Fitting an antibody to a Rhodococcus antitoxin

A protein surface that mixes charged side chains, exposed backbone and hydrophobic patches poses a chemical problem. A binder must cover the nonpolar parts while giving buried polar groups partners to replace the water they lose. Here that surface belonged to the helices and loops of an antitoxin Xre/MbcA/ParS toxin-binding domain-containing protein from an unclassified Rhodococcus, and the binder was an antibody Fv.

Target sequence: MDGTSTLPDHTILNRLQVALDAARRIGTRDTPDVAQTWFQGRNPALDNQPPAQLLRDANLDTVRDNIRDAATEFATNGT

Starting antibody: VH: QVQLQQSGAELVKPGASVKLSCKASGYSDDYQFFQWVKQRPGQGLEWIGEIQPGSGFINYNQKFKGKATLTVDTSSSTAYMQLSSLTSEDSAVYYCANQKGTKMYWGQGTTLTVSS VL: DVVMTQTPLSLPVSLGDQASISCRSSQSLLGYKGNNNLHWYLQKPGQSPKLLIYKAKDLQSGVPDRFSGSGSGTDFTLKISRVEAEDLGVYFCSQMNPHSWTFGGGTKLEIK

Folding the sequences together gives this model.
């Protein structure tokens, strides 16, 4: 056996790290409902895809910077 | 390309509930959202809310919380909106819409008339 | 919520005239990628709305080039260089973000 798993831990950890960084940027500790809506709602900066769905399903190398930048935009503009 | 077919016109009495449907065809991916929009005669457009079939995520305009309930049947690609405790203020055309990429697909609208 | 304010509410024109419709948002619609998340719809009598212009300036496929969109940030304009009968109807600007979809109040383009 080559030691790989069917659910590679490093992939999951990397996705959680991007999610945590995005959450920090959007400033969610004051209003959990706003954070949930941001992650689960469609986002125009992400071609109307929810950040949560991209974090789950997309190739992380192609989306991580876009997700982080969208989070920064929300923190700056409130939308 | 997505096509949206809405249910037929409804004539209902005040105090009743009604459930409107919006069936999507032409295949959509997991990122689709069904939007619902109200337009009273001679008035502008008012967003009611949205639902994403795959996640079950629902986001309501606060004005319609308690009035509208959004659901979806993912196996048939059909979105539903139930309107409760109907009054004459609920008489309107109701549109569903679906966004994919930069394109917005609209249903033909369902006319709801609330009359005593 | 992002408030969208459209002017004028009614725009009477003669066929062949230029028409200009203004939309102002309560918050900047300029995204970090340089695109403005502002869209224009036309609703002809008895029809559902149809998208004309997306991202402030980009014409939807099949929309004639007499239509143009401009503006950035909070101030946007739709222009029709030469109004034709098929252009009559109500024009709406809109924005959609993760939390809401909001529309301007509409501008009815009608014959004098």
């Amino acid at each position: 056996m080559d030691g790989t798993s069917t659910l590679p831990d490093h992939t999951i950890l990397n996705r959680l790290q991007v999610a945590l960084d995005a959450a920090r940027r959007i400033g969610t500790r004051d209003t959990p409902d706003v954070a949930q809506t941001w992650f689960q709602g469609r986002n125009p900066a992400l071609d109307n895809q929810p950040p949560a769905q991209l974090l789950r399903d997309a190739n992380l190398d192609t989306v991580r910077d876009n997700i982080r930048d969208a989070a920064t935009e929300f923190a700056t503009n409130g939308t | 390309q997505v096509q949206l077919q809405q249910s037929g016109a409804e004539l209902v009495k005040p105090g009743a509930s009604v459930k409107l449907s919006c069936k999507a065809s032409g295949y959509s991916d997991d990122y689709q959202f069904f939007q619902w929009v109200k337009q009273r005669p001679g008035q502008g457009l008012e967003w009611i809310g949205e639902i994403q079939p795959g996640s079950g995520f629902i986001n309501y305009n606060q004005k319609f919380k308690g009035k509208a309930t959004l659901t979806v049947d993912t196996s048939s690609s059909t979105a539903y909106m139930q309107l409760s405790s109907l009054t004459s203020e609920d008489s309107a055309v109701y549109y569903c819409a679906n966004q994919k990429g930069t394109k917005m697909y609209w249903g033909q609208g369902t006319t709801l008339t609330v009359s005593s | 919520d992002v408030v969208m304010t459209q002017t004028p509410l009614s725009l009477p024109v003669s066929l062949g005239d230029q028409a200009s419709i203004s939309c102002r948002s309560s918050q900047s619609l300029l995204g970090y990628k340089g695109n403005n998340n502002l869209h224009w719809y036309l609703q002809k009598p008895g029809q559902s709305p149809k998208l004309l212009i997306y991202k402030a300036k980009d014409l939807q496929s099949g929309v004639p080039d007499r239509f143009s969109g401009s503006g950035s940030g909070t101030d946007f304009t739709l222009k029709i260089s030469r109004v034709e009968a098929e252009d009559l109807g109500v024009y709406f600007c809109s924005q959609m973000n993760p939390h809401s979809w909001t529309f301007g109040g509409g501008t009815k383009l009608e014959i004098k």

Residues were numbered sequentially along each chain, without a standard antibody scheme. Every structure and outcome below was computed, and none was measured at the bench. Each mutant was built on the current lead, the best design up to that point, and compared with it.

Mutant 1. Heavy-chain Glu50, in CDR-H2, formed a salt bridge with target Arg42. The swap of glutamate 50 to glutamine came out far behind in the prediction, and the model could not place the antibody reliably. Glutamine has nearly the same shape but no charge, which suggested that Arg42 needed a negative partner.

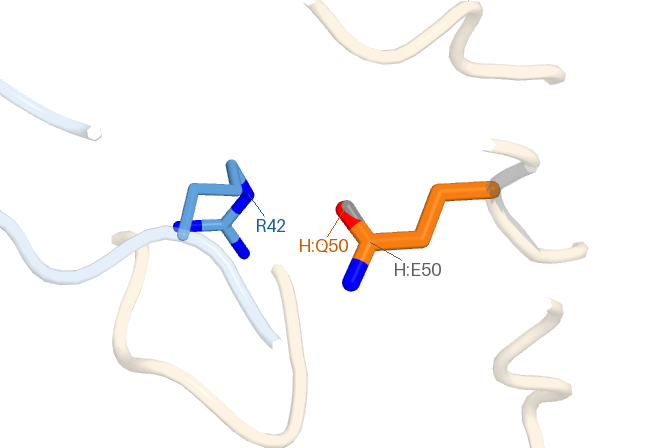
Heavy-chain glutamate 50 to glutamine beside target Arg42, overlaid on the earlier pose, with the old side chain gray, the new one orange and target residues blue. Each close-up shows one of several predicted models, with close polar atoms joined by dashes; the text counts only contacts that most of the models share.

Mutant 2. Two CDR-H2 swaps were combined: heavy-chain glutamine 52 to leucine and phenylalanine 57 to asparagine. Gln52 had hydrogen-bonded to target Gln53, and Phe57 had lain against target Thr37, Gln40 and Gly41. By the model, this mutant was much less likely to bind, and its position was uncertain. Losing either the hydrogen bond or the aromatic face could have been responsible.

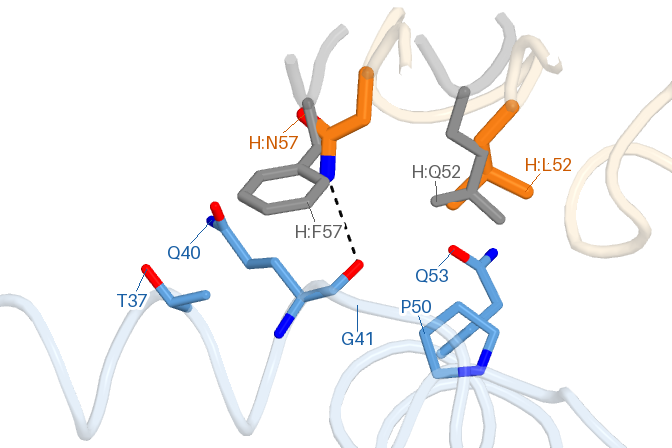
Heavy-chain glutamine 52 to leucine and phenylalanine 57 to asparagine, with target Thr37, Gln40, Gly41 and Gln53.

Mutant 3. The swaps were heavy-chain phenylalanine 33 to tryptophan and phenylalanine 57 to threonine, with light-chain leucine 30 to arginine and tyrosine 32 to glutamate. Phe33 had covered target Gly41, Arg42 and Pro50, and Phe57 its neighboring patch. Leu30 had grazed target Glu73 and Asn77, while Tyr32 had met Ala45, Asp69 and Glu73. The mutant fell far behind in the prediction, with no dependable complex. A glutamate near two target acids might have been repelled, but the swaps could not be judged separately.

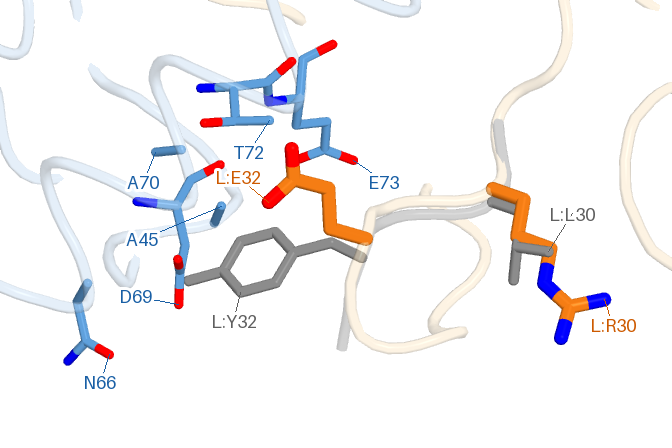
Light-chain leucine 30 to arginine and tyrosine 32 to glutamate, overlaid on the earlier pose near target Ala45, Asp69 and Glu73.

Mutant 4. Heavy-chain tyrosine 31 to tryptophan was paired with light-chain proline 98 to valine. Tyr31, in CDR-H1, had rested on target Gln49 and Gln53, and Pro98, in CDR-L3, on target Trp38 and Asn43. The pair came out ahead in the prediction and became the current lead. Trp31 kept the same partners, whereas Val98 touched target Asn43, Phe74 and Thr79. Light-chain His99 shifted its hydrogen bond from the backbone of target Val34 to that of Gly78. A broader ring or better nonpolar contact with Phe74 could have explained the gain.

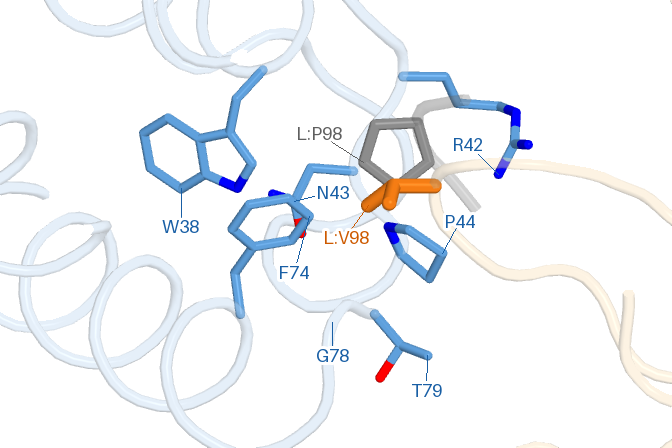
Light-chain proline 98 to valine among target Trp38, Asn43, Phe74 and Thr79.

Mutant 5. Heavy-chain phenylalanine 33 to glutamine accompanied phenylalanine 57 to glutamine. The first ring had touched target Arg42 and Pro50, the second Thr37, Gln40 and Gly41. The model rated binding far less likely and settled on no clear arrangement. Flexible amides were probably poor substitutes for one or both flat rings.

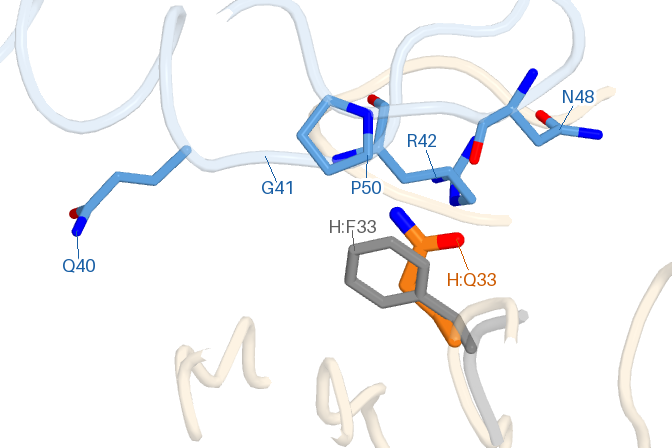
Heavy-chain phenylalanine 33 to glutamine, overlaid on the earlier pose near target Gly41, Arg42 and Pro50.

Mutant 6. This mutant carried heavy-chain aspartate 30 to glycine, glutamate 50 to aspartate and glutamine 99 to lysine, plus light-chain tyrosine 32 to phenylalanine. Asp30 had lacked a steady partner. Glu50 had paired with target Arg42, Gln99 had hydrogen-bonded to target Asn48, and Tyr32 had touched target Ala45, Asp69 and Glu73. The prediction put it far behind, without a trustworthy pose. The shorter acid may have failed to reach Arg42, or the lysine may have brought positive charge too near it.

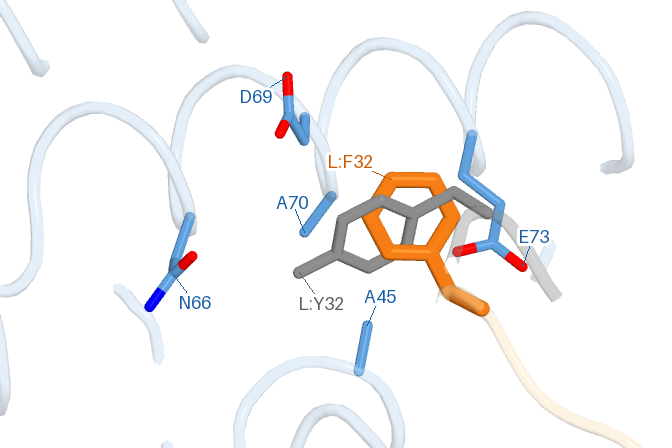
Light-chain tyrosine 32 to phenylalanine, with target Ala45, Asp69 and Glu73.

Mutant 7. Heavy-chain phenylalanine 57 to tyrosine joined light-chain tyrosine 32 to arginine, asparagine 97 to glutamate and valine 98 to isoleucine. Phe57 had covered the target's Thr37 patch, and Tyr32 the area around Glu73. Asn97 had bonded through its backbone to target Arg42 and touched Thr79, while Val98 had met Asn43, Phe74 and Thr79. The mutant was much less likely to bind, by the model. With no reliable structure and so many changes, the cause remained open.

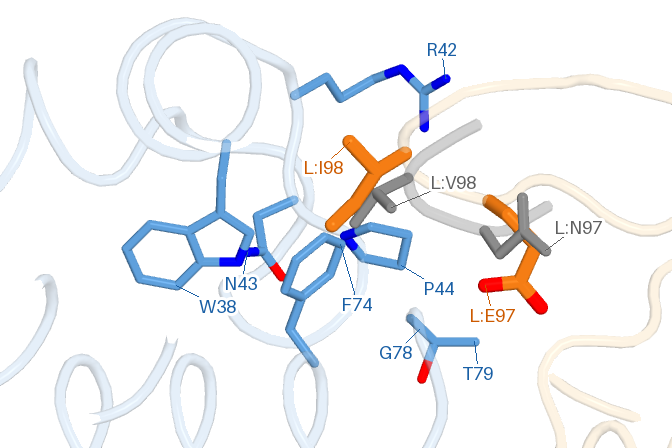
Light-chain asparagine 97 to glutamate and valine 98 to isoleucine, with target Arg42, Asn43, Phe74 and Thr79.

Mutant 8. Light-chain asparagine 97 to tyrosine was tested alone, at the position touching target Arg42 and Thr79. It finished far behind in the prediction, and the docking became uncertain. A backbone hydrogen bond can in principle survive a side-chain swap, so the bulky ring may have crowded the target or reshaped CDR-L3.

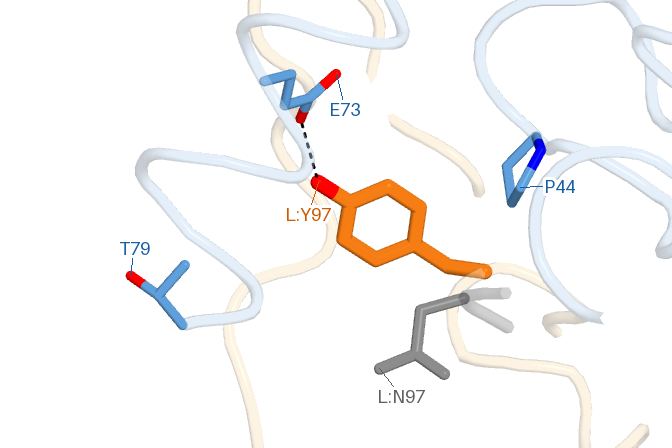
Light-chain asparagine 97 to tyrosine near target Pro44, Glu73 and Thr79.

Mutant 9. Heavy-chain phenylalanine 57 to threonine returned, now with light-chain methionine 96 to tyrosine. Phe57 had covered target Thr37, Gln40 and Gly41, and Met96, in CDR-L3, had lain along target Arg42. Predicted binding was far less likely, with no well-defined complex. Threonine may have left a gap, or tyrosine may have crowded the arginine.

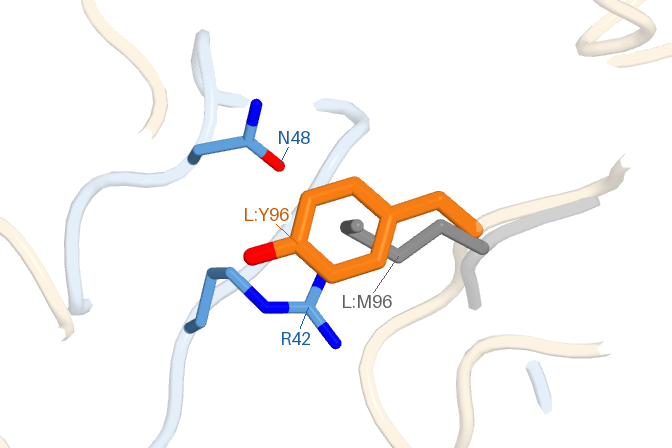
Light-chain methionine 96 to tyrosine, overlaid on the earlier pose beside target Arg42 and Asn48.

Mutant 10. The swaps were heavy-chain glutamine 35 to asparagine and light-chain histidine 99 to asparagine. Gln35 had only brushed target Arg42, whereas His99 had leaned on target Phe74 and hydrogen-bonded to the Gly78 backbone. The mutant came out behind in the prediction. Asn35 had no steady contact, and Asn99 kept the hydrogen bond but lost Phe74. The missing ring contact was a plausible cause, although it was not isolated.

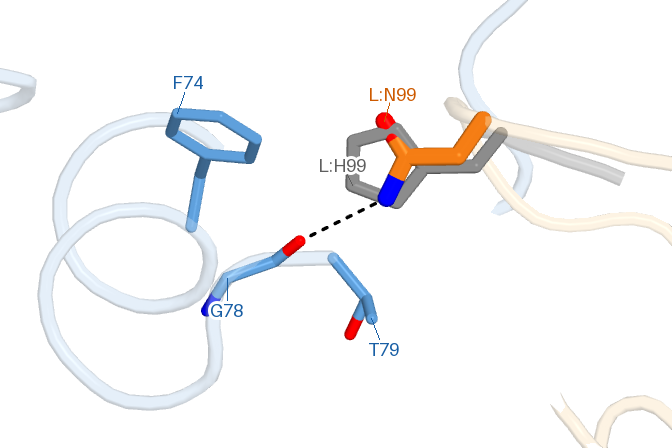
Light-chain histidine 99 to asparagine, with target Phe74, Gly78 and Thr79.

Mutant 11. Heavy-chain phenylalanine 57 to leucine changed only the residue over target Thr37, Gln40 and Gly41. The model found this mutant much less likely to bind and could not position it with confidence. Hydrophobicity alone was apparently insufficient. Glycine leaves its backbone exposed, and a flat ring probably fitted that surface better than a branched chain.

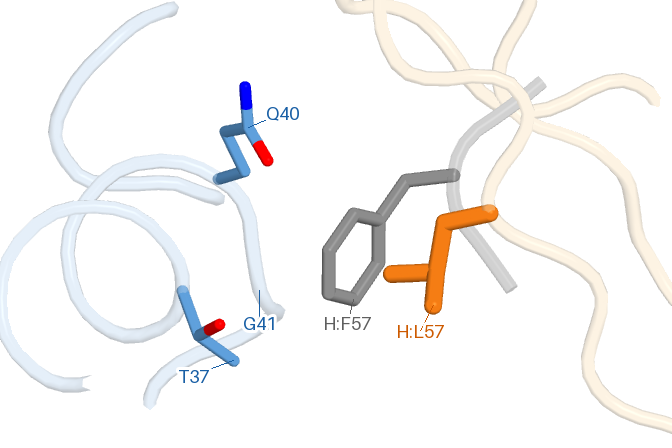
Heavy-chain phenylalanine 57 to leucine against target Thr37, Gln40 and Gly41.

Mutant 12. Heavy-chain glutamine 35 to glutamate was combined with light-chain tyrosine 32 to histidine. Gln35 had been at the fringe of target Arg42. Tyr32 had touched target Ala45, Asp69 and Glu73, bonding to the last through its backbone. The mutant came out about level in the prediction, and the current lead was kept. Glu35 formed a salt bridge with Arg42, while His32 touched Asp69 and hydrogen-bonded to Glu73 but lost Ala45. The effects may have cancelled, or both may have been small.

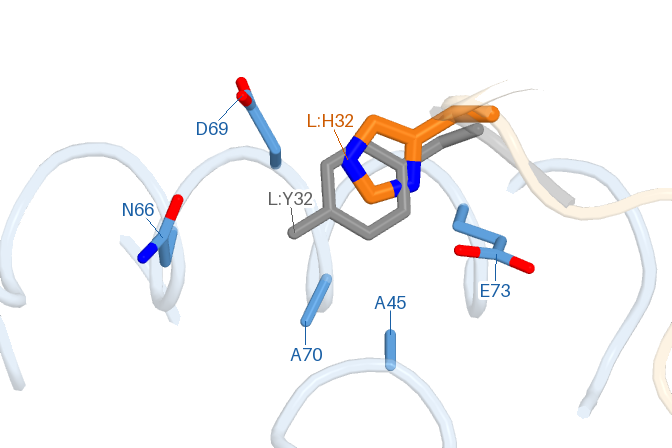
Light-chain tyrosine 32 to histidine, with target Ala45, Asp69 and Glu73.

Mutant 13. Light-chain Gly31, in CDR-L1, made only glancing contact with target Glu73. The swap of glycine 31 to tyrosine was more likely to bind, by the model, and this mutant became the current lead. The ring lay against target Pro44, Ala45 and Glu73 and hydrogen-bonded to the Thr79 backbone. Elsewhere, light-chain Lys55 gained a salt bridge with target Asp47. Tyrosine probably helped by filling space that glycine had left empty.

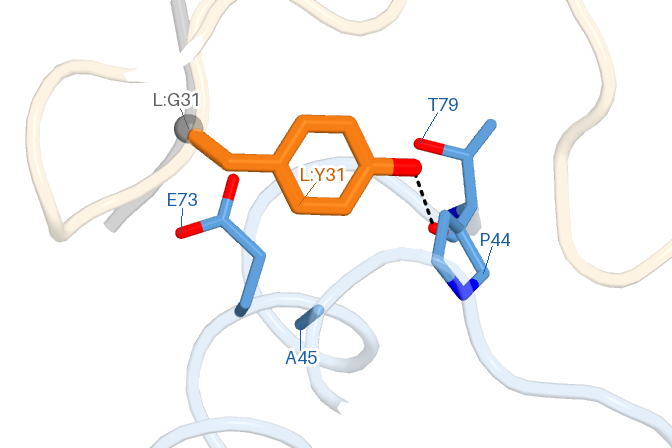
Light-chain glycine 31 to tyrosine among target Pro44, Ala45, Glu73 and Thr79.

Mutant 14. Heavy-chain threonine 102 to leucine, in CDR-H3, was paired with light-chain methionine 96 to aspartate. Thr102 had skimmed target Asn48, and Met96 had rested against target Arg42. The prediction placed the pair behind the current lead. Asp96 gained a salt bridge with Arg42 and a hydrogen bond to Asn48, but light-chain Asn97 lost its backbone bond to Arg42. Leu102 touched target Asp47. Covering that acid with a nonpolar group, or burying the new aspartate, may have cost more than the added bonds returned.

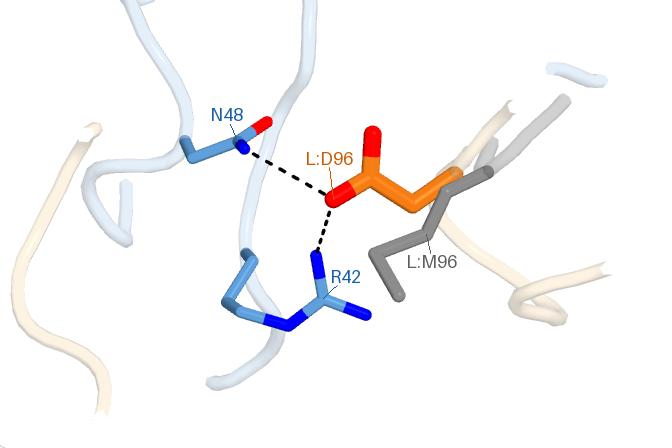
Light-chain methionine 96 to aspartate beside target Arg42 and Asn48.

Mutant 15. Light-chain methionine 96 to isoleucine was a lone swap beside target Arg42. By the model, the mutant was less likely to bind. Ile96 still touched Arg42, although light-chain Lys33 lost a hydrogen bond to target Asn66. The contacts did not clearly explain the decline, but a stiffer, branched side chain may have fitted less well.

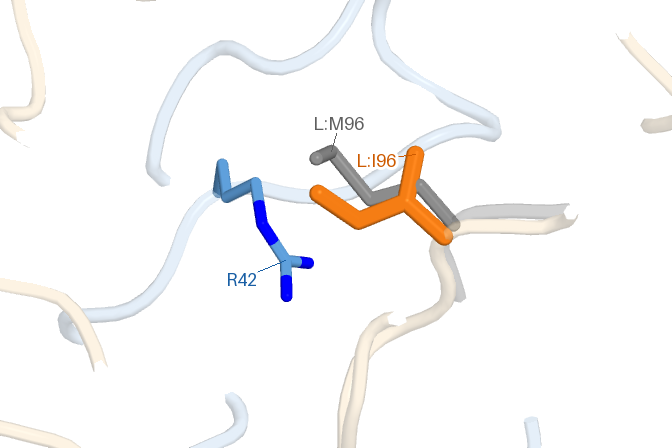
Light-chain methionine 96 to isoleucine beside target Arg42.

Mutant 16. All the swaps were in the light chain: tyrosine 32 to serine, lysine 33 to asparagine, methionine 96 to aspartate and tryptophan 101 to threonine. Tyr32 had touched target Ala45 and Asp69, Lys33 had bonded to target Asn66, and Met96 had met target Arg42. Trp101 had lacked a steady contact. The mutant came out ahead in the prediction and became the current lead. Ser32 hydrogen-bonded to target Glu73, and Asn33 to Asp47 and the Ala45 backbone. Asp96 again engaged target Arg42 and Asn48, while Thr101 and heavy-chain Gln99 also bonded to Arg42. Removing the tryptophan may have made room for this polar network, which could explain why Asp96 fared differently in mutant 14, but no single swap could be credited.

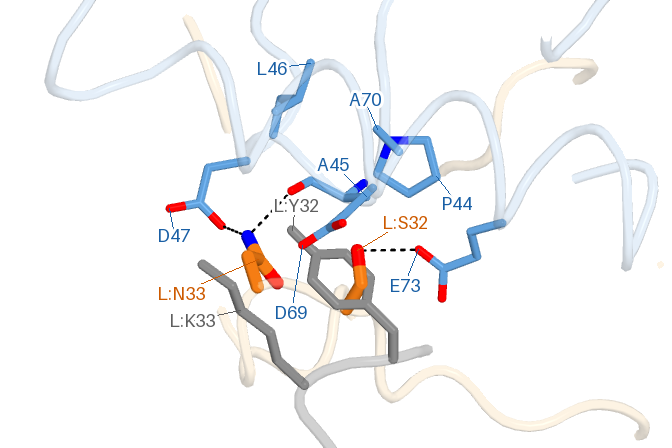
Light-chain tyrosine 32 to serine and lysine 33 to asparagine, with target Ala45, Asp47, Asp69 and Glu73.

Mutant 16, which also carried the swaps of mutants 4 and 13, was the best design overall. It came out far ahead of the starting antibody in the prediction, with a confidently modelled interface.

Final antibody: VH: QVQLQQSGAELVKPGASVKLSCKASGYSDDWQFFQWVKQRPGQGLEWIGEIQPGSGFINYNQKFKGKATLTVDTSSSTAYMQLSSLTSEDSAVYYCANQKGTKMYWGQGTTLTVSS VL: DVVMTQTPLSLPVSLGDQASISCRSSQSLLYSNGNNNLHWYLQKPGQSPKLLIYKAKDLQSGVPDRFSGSGSGTDFTLKISRVEAEDLGVYFCSQDNVHSTTFGGGTKLEIK

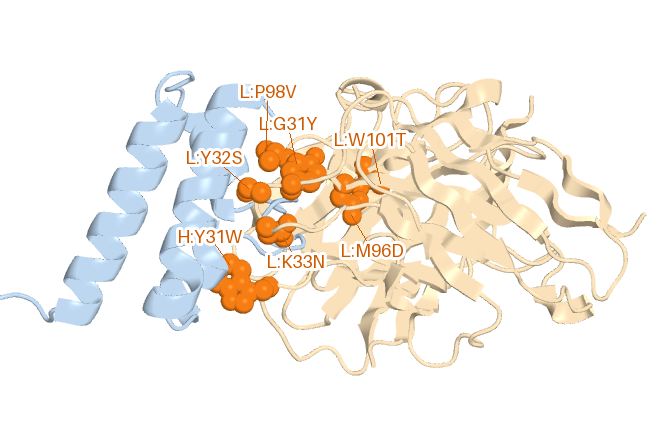
The final complex, with the target pale blue, the antibody pale orange and the side chains that differ from the start as orange spheres.

The predictions favored a polar pocket for target Arg42, built from heavy-chain Glu50 and Gln99 and light-chain Asp96 and Thr101. Keeping the charge of Glu50 had the clearest support, whereas adding an acid nearby did not guarantee a gain. They also favored small polar residues at light-chain 32 and 33, as part of the same set of swaps, facing target Glu73, Ala45 and Asp47.

Around these bonds, the model preferred rings: heavy-chain Phe57 over target Thr37 to Gly41, and light-chain Tyr31 over target Pro44 and Ala45. With less direct evidence, it favored heavy-chain Phe33 by target Pro50, heavy-chain Trp31 by target Gln53, and light-chain Val98 and His99 against target Phe74. The swaps to avoid, by these predictions, were those that neutralized heavy-chain Glu50, removed the ring of heavy-chain Phe57, or put a bulky ring at light-chain 97 or isoleucine at light-chain 96.